Designing a minibinder against Arp2/3 complex subunit 3

The target is actin-related protein 2/3 complex subunit 3: MAYHSNLLSDKVIGNLAILPVKTKVKGPATMPDDATGHDIIDEALYYFKANVFFQSYEIKNETDRLFIHLTLFISECLKKLAKCGDKNQATQEIYKLAVYNVSIPGELGFGLKSIFAKPSSSSDAGKHQGNPNNDLRFVSEFLRSYLTQVRQECGQRVCTKVFFNTEDGKPSKWWISFAKRKFIG

The starting design is a three-helix minibinder of 68 residues: QDGLDFLNKQNPEAAQRIIFRYDALIDPLIAEYERLKAAGVPKSSPERQAVAARIDELEEQGFDELRQ

Predicted structure:
Amino acid sequence: MAYHSNLLSDKVIGNLAILPVKTKVKGPATMPDDATGHDIIDEALYYFKANVFFQSYEIKNETDRLFIHLTLFISECLKKLAKCGDKNQATQEIYKLAVYNVSIPGELGFGLKSIFAKPSSSSDAGKHQGNPNNDLRFVSEFLRSYLTQVRQECGQRVCTKVFFNTEDGKPSKWWISFAKRKFIG
Amino acid sequence: QDGLDFLNKQNPEAAQRIIFRYDALIDPLIAEYERLKAAGVPKSSPERQAVAARIDELEEQGFDELRQ
Repeated sequence: MAYHSNLLSDKVIGNLAILPVKTKVKGPATMPDDATGHDIIDEALYYFKANVFFQSYEIKNETDRLFIHLTLFISECLKKLAKCGDKNQATQEIYKLAVYNVSIPGELGFGLKSIFAKPSSSSDAGKHQGNPNNDLRFVSEFLRSYLTQVRQECGQRVCTKVFFNTEDGKPSKWWISFAKRKFIG
Repeated sequence: QDGLDFLNKQNPEAAQRIIFRYDALIDPLIAEYERLKAAGVPKSSPERQAVAARIDELEEQGFDELRQ
């Protein structure tokens, strides 16, 4: 059975758990109360290599939607990094990947079709204004900003693990070798 | 790529135990390396080079163990 996040969130927007993230990247995520603890990105990275052994992933909650999105994003990062010759190139390529056409729940690029759930303005906007059209646009804009921020931070951490300035500057095979493992396939 | 074809032949639980064991050793060293870098310790310093060398060694050992 695949590994899941142990993090809890009281905040759900657009069927996505909104969790704090340890980051200086500009965006809507809050900073965790305990900066020495693990955030959702730490968990996705910690479980990544183990989870790519599994052919399927059961979505149990809204945190799992974020977790699986990050796991798929890490896989795409590793494929890109395998072709990079140094950390500067890697940083530029991963930034492009992180911000390019960011998908939200309900869109094909977000993850597996079984985890797709389009945002609902009435259930997801409980703390926002009650205008349905503004609620839907607000949810979509918030989710894209949040995911873009989280993906940027995640990508920076992946670059650090893969290119921590080894003597020859080659990407870490301890990470790159898992890029060819077909997660959920 | 060729180095991980053997993962299709391994017991996933055994491979996962190896992965978690080595990452428990590697992750704190990567954090120490980034701390030294943020503190302004030069890349050429013995401190940064020793940490990087230890990470490389552990990654090689972890990869070799997975291949067995």

The site is rich in aromatic residues. At one end, binder F20 lies among target Y3, Y46, Y47 and A50, and several binder side chains surround target F53. In the middle, binder helices 2 and 3 meet target W174 and F178, while binder D23 pairs with target K49. At the other end is a target loop carrying F164 and N165.

Every structure and binding outcome here comes from computation rather than experiment. Each variant is compared with the template, the best design so far, and mutations always refer to the binder.

The first variant combines P12V and D23Y in helix 2 with R48H and I55M in helix 3, and scores far below the template. It has no reliable docked position, so the mutations cannot be judged separately. D23Y is a plausible cause, since tyrosine cannot reproduce the aspartate's salt bridge to target K49 and may disturb its hydrogen bond to target W174.

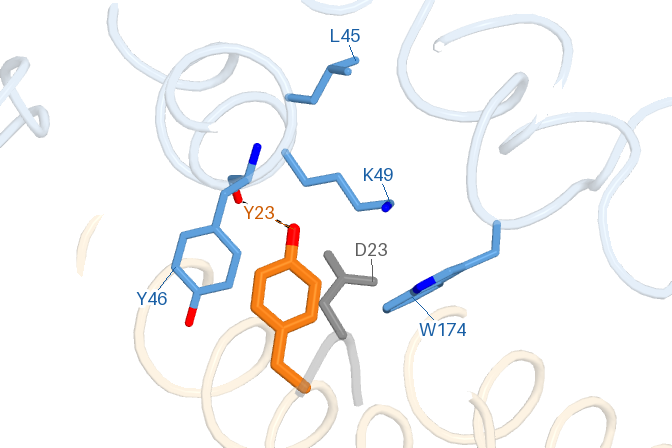
D23Y is shown with the old side chain in gray, the new one in orange, and target L45, Y46, K49 and W174 in blue. These views use one predicted model apiece and draw its polar contacts as dashes; the text follows the consensus of the predictions, so the two can differ.

L4Y, in helix 1, leaves predicted binding about the same. Leucine rests against target S177 and F178, whereas tyrosine lies against target K180. Binder L7 picks up the F178 contact, which may compensate. The template stays.

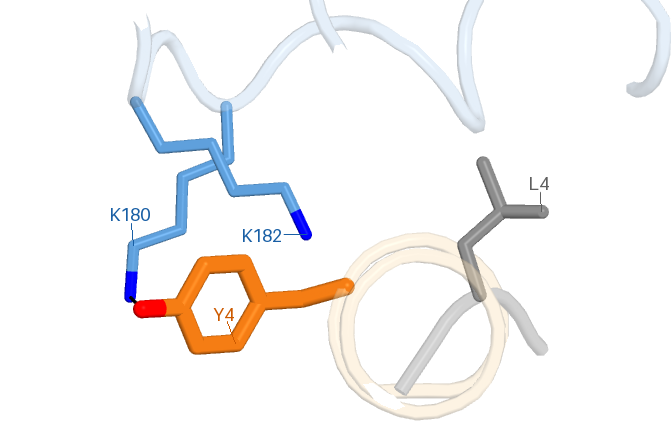
L4Y is shown near target K180 and K182, with the old binder overlaid on the new pose.

D56N, in helix 3, scores level with the template and is not kept. Aspartate only grazes target T166, and asparagine only grazes target N165 and E167, so the charge seems to matter little at this margin.

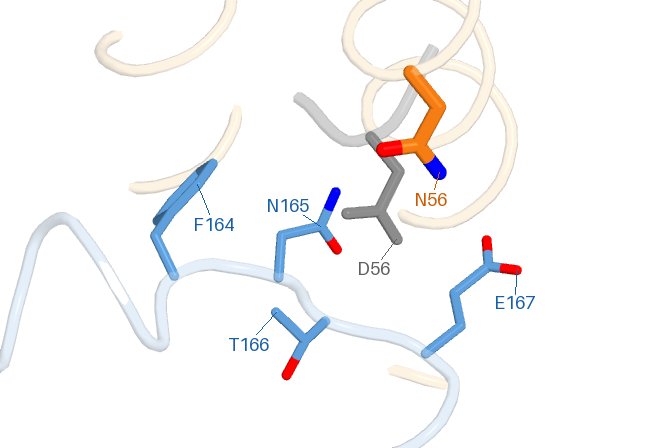
D56N is shown beside target F164, N165, T166 and E167.

E60D, also in helix 3, is expected to hurt and is dropped. Glutamate has no consistent partner in this model, while aspartate gains a salt bridge to target K173. The contacts do not explain the decline, though aspartate is generally less favorable in a helix.

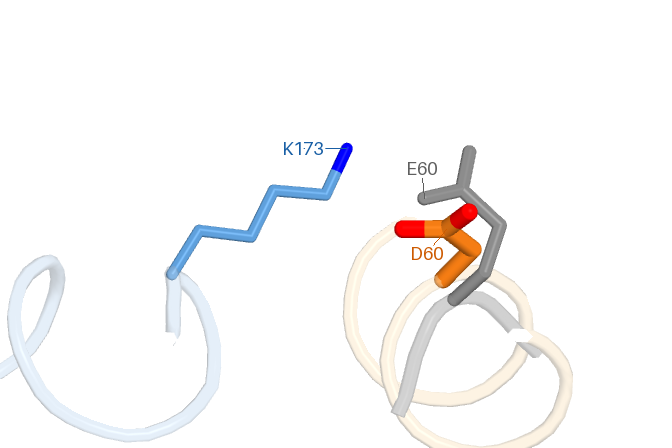
E60D is shown with target K173.

With F20W in helix 2, predicted binding is much weaker. Phenylalanine fits among target Y3, Y46, Y47 and A50; tryptophan keeps the tyrosines but loses the alanine. The larger ring probably cannot seat as well in this pocket, so F20 stays.

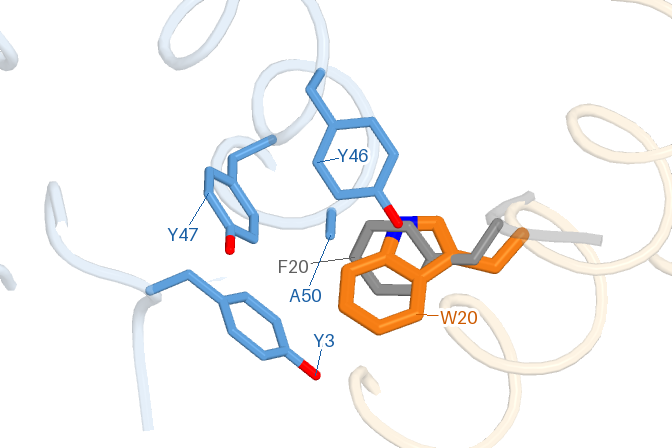
F20W is shown among target Y3, Y46, Y47 and A50.

L4V, in helix 1, makes little difference to the score and is set aside. Valine still reaches target F178 and exchanges target S177 for R181. Together with L4Y, this suggests that position 4 tolerates a range of sizes.

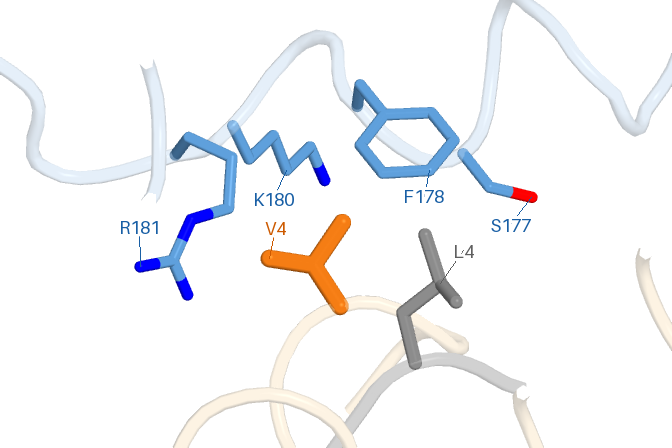
L4V is shown near target S177, F178, K180 and R181.

E59Q, in helix 3, is predicted to bind more tightly and becomes the template. Both side chains lie against target W174, so no new contact accounts for the gain. Glutamine has nearly the same shape without the charge, and may be easier to shield from water beside an aromatic ring.

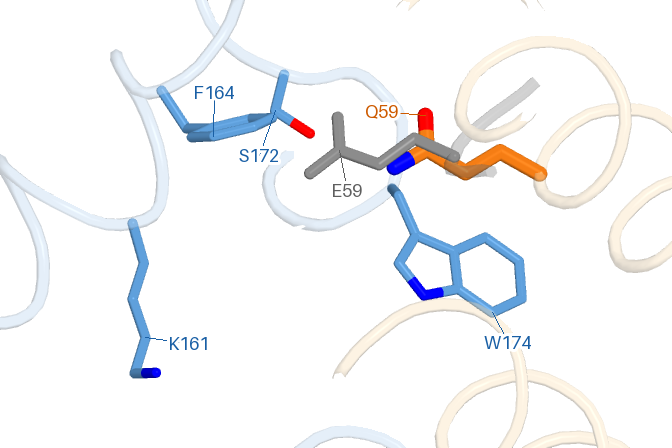
E59Q is shown with target K161, F164, S172 and W174.

The next variant makes one mutation in each helix, N8Q, I30V and F63L, and is superior by the score. Q8 keeps the asparagine's contacts with target F53 and R181 and, being one carbon longer, hydrogen bonds to the backbone of target V52 and F53 as well as to R181. V30 still touches target F164, while L63 retains target K173, W174 and F178 but gives up S177. Binder D2 also gains a salt bridge to target R181. The hydrogen bonds are an appealing explanation, but this comparison cannot divide the credit. All three mutations carry forward.

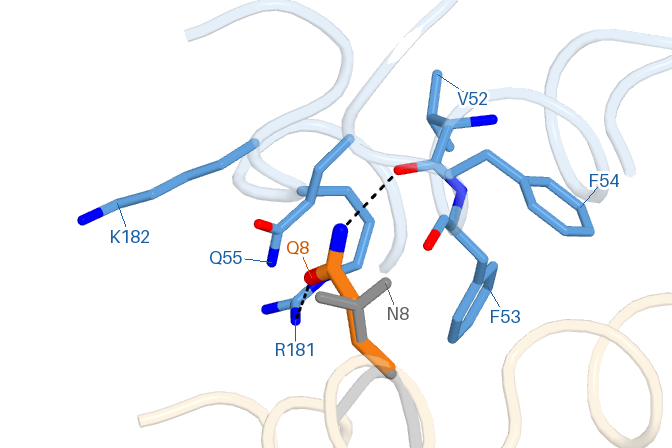
N8Q is shown near target V52, F53, F54, Q55, R181 and K182.

P12L, F20D and I26W in helix 2, together with L63M in helix 3, are expected to hurt badly. The binder shifts: L12 leaves target F53, W26 adds target K173, M63 reaches target F53, and the D2 salt bridge disappears. D20 offers a hydrogen bond to target Y46 in place of the phenylalanine's broad packing. Putting a charge in that aromatic pocket is a likely cost, although the other mutations may contribute. None is kept.

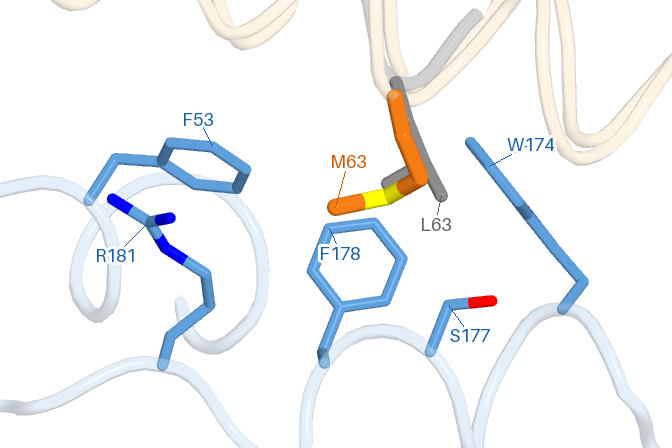
L63M is shown near target F53, W174, S177, F178 and R181, with the old binder overlaid on the new pose.

F20W, made on the current template, scores far below it. Tryptophan again misses target A50, and now binder I19 loses that contact too, while binder Q8 loses its hydrogen bond to target R181. The same result in two backgrounds strengthens the inference that the pocket suits the smaller ring, which remains.

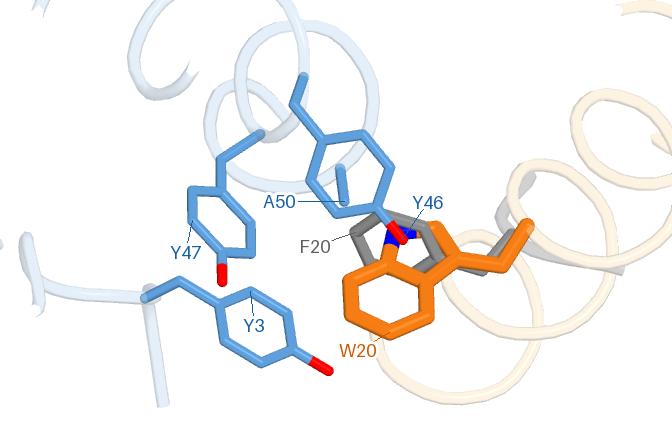
F20W is shown in this template with target Y3, Y46, Y47 and A50.

A variant with F6H in helix 1, E34M in helix 2, K43Y in the following loop and A52L in helix 3 is predicted to bind more tightly. Position 6 stays off the interface. M34 replaces an acid with a nonpolar chain against target F164, and L52 reaches target F164 and N165, where alanine only brushed N165. Y43 lies against target E167, giving up the lysine's salt bridge. Binder K37 gains hydrogen bonds to target T166 and the F164 backbone, and binder Q59 gains one to target S172. Better coverage of F164 may underlie the gain, though no mutation is isolated. This becomes the template.

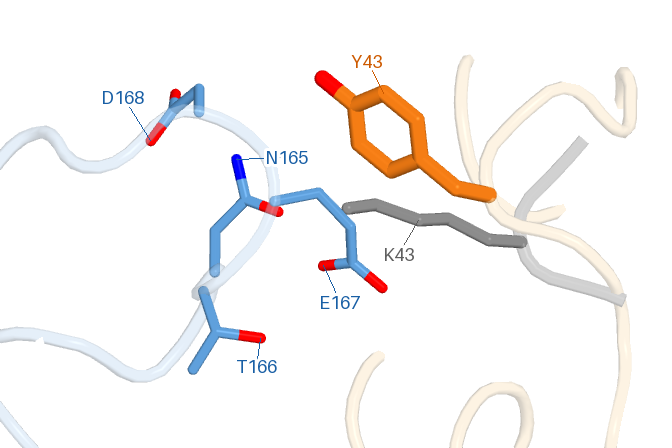
K43Y is shown beside target N165, T166, E167 and D168.

For R48K, in helix 3, predicted binding is essentially unchanged. Either residue forms a salt bridge with target E167, so the two positive side chains appear interchangeable here. The template keeps arginine.

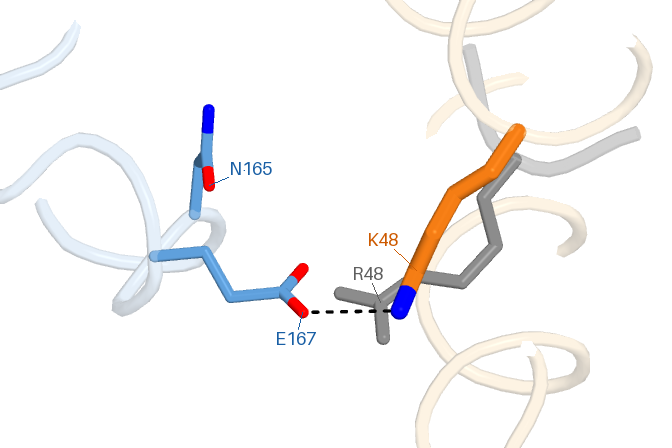
R48K is shown with target N165 and E167.

A15S in helix 2, with I55L and L66P in helix 3, is far inferior by the score and is discarded. No dependable complex emerges. In the template, A15 touches target F53, I55 touches target F164, and L66 covers target W174 and F178. Proline is the natural suspect, since it removes that leucine and tends to break helices, but the effects cannot be separated.

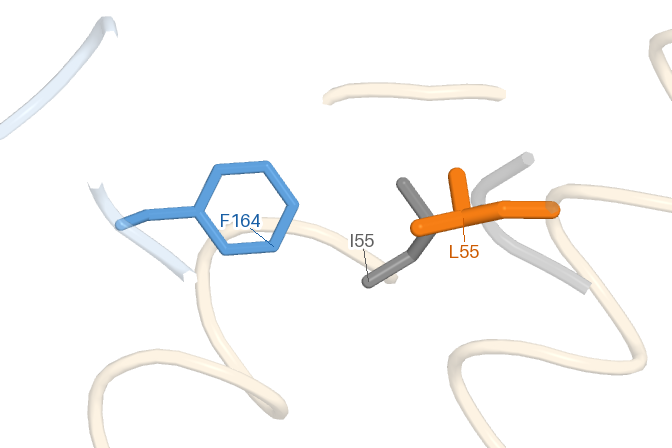
I55L is shown near target F164, with the variant overlaid on the template's pose.

Q8N, a reversal in helix 1, is predicted to bind more weakly. Glutamine touches target F53 and hydrogen bonds to target R181 and the V52 backbone, whereas asparagine holds no lasting contact here. The salt bridge from binder D2 to target R181 also goes. This single mutation supports a role for glutamine's extra reach, and Q8 stays.

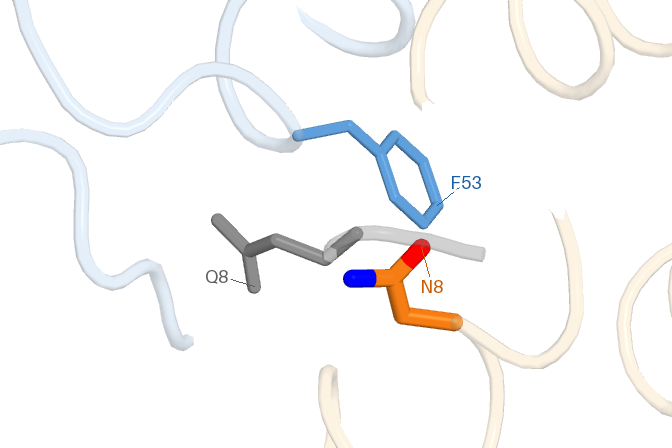
Q8N is shown near target F53, with the old binder overlaid on the new pose.

With D23L, I26V and Y33M in helix 2 and Y43N in the loop, predicted binding is far weaker. L23 touches target W174 but loses the hydrogen bond to it and the salt bridge to target K49. V26 no longer reaches target W174, M33 keeps its packing but loses the hydrogen bond to target N165, and N43 leaves target E167. Binder K37 and R48 lose their polar contacts too. With so many losses, no single mutation can be blamed, and the template stands.

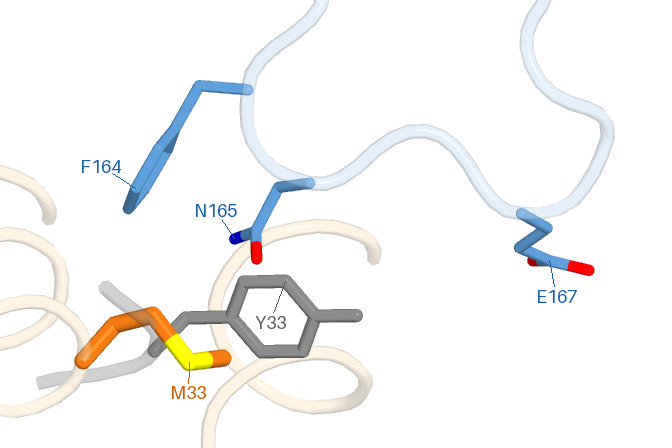
Y33M is shown with target F164, N165 and E167.

The best design carries F6H, N8Q, I30V, E34M, K43Y, A52L, E59Q and F63L. It scores far above the start, with a confidently modelled interface, and its sequence is: QDGLDHLQKQNPEAAQRIIFRYDALIDPLVAEYMRLKAAGVPYSSPERQAVLARIDELQEQGLDELRQ

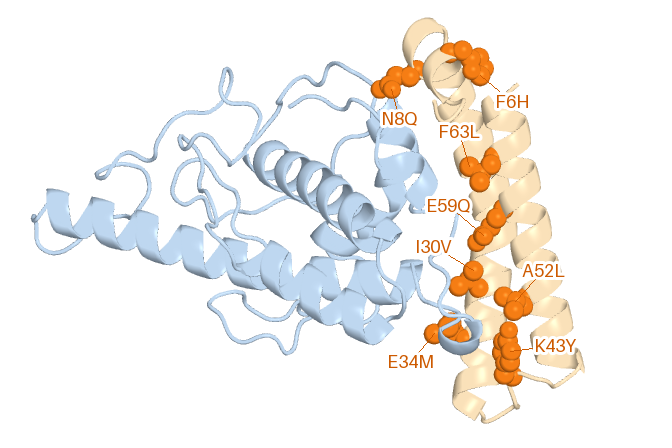
The final complex is shown with the target in pale blue, the binder in pale orange, and the mutated side chains as orange spheres.

Against this target, the predictions favor a binder that covers the aromatic surface with well-fitted side chains and adds polar contacts around it. The clearest preferences are phenylalanine at binder position 20 for the pocket of target Y3, Y46, Y47 and A50, glutamine at 8 to reach target R181 and the V52 backbone, and neutral glutamine at 59 beside target W174.

With less direct evidence, they favor nonpolar residues at binder positions 19, 26, 63 and 66 across target F53, W174 and F178, and at 30, 34, 52 and 55 around target F164. Binder D23 supplies an acid for target K49, and binder Y33 a hydrogen bond to target N165. Position 4 tolerates several sizes, 56 accepts aspartate or asparagine, and 48 takes arginine or lysine. The predictions argue against tryptophan at 20 and shorter side chains at 8 or 60 and, from combined mutations only, against a charge at 20, losing the acid at 23 or placing proline at 66.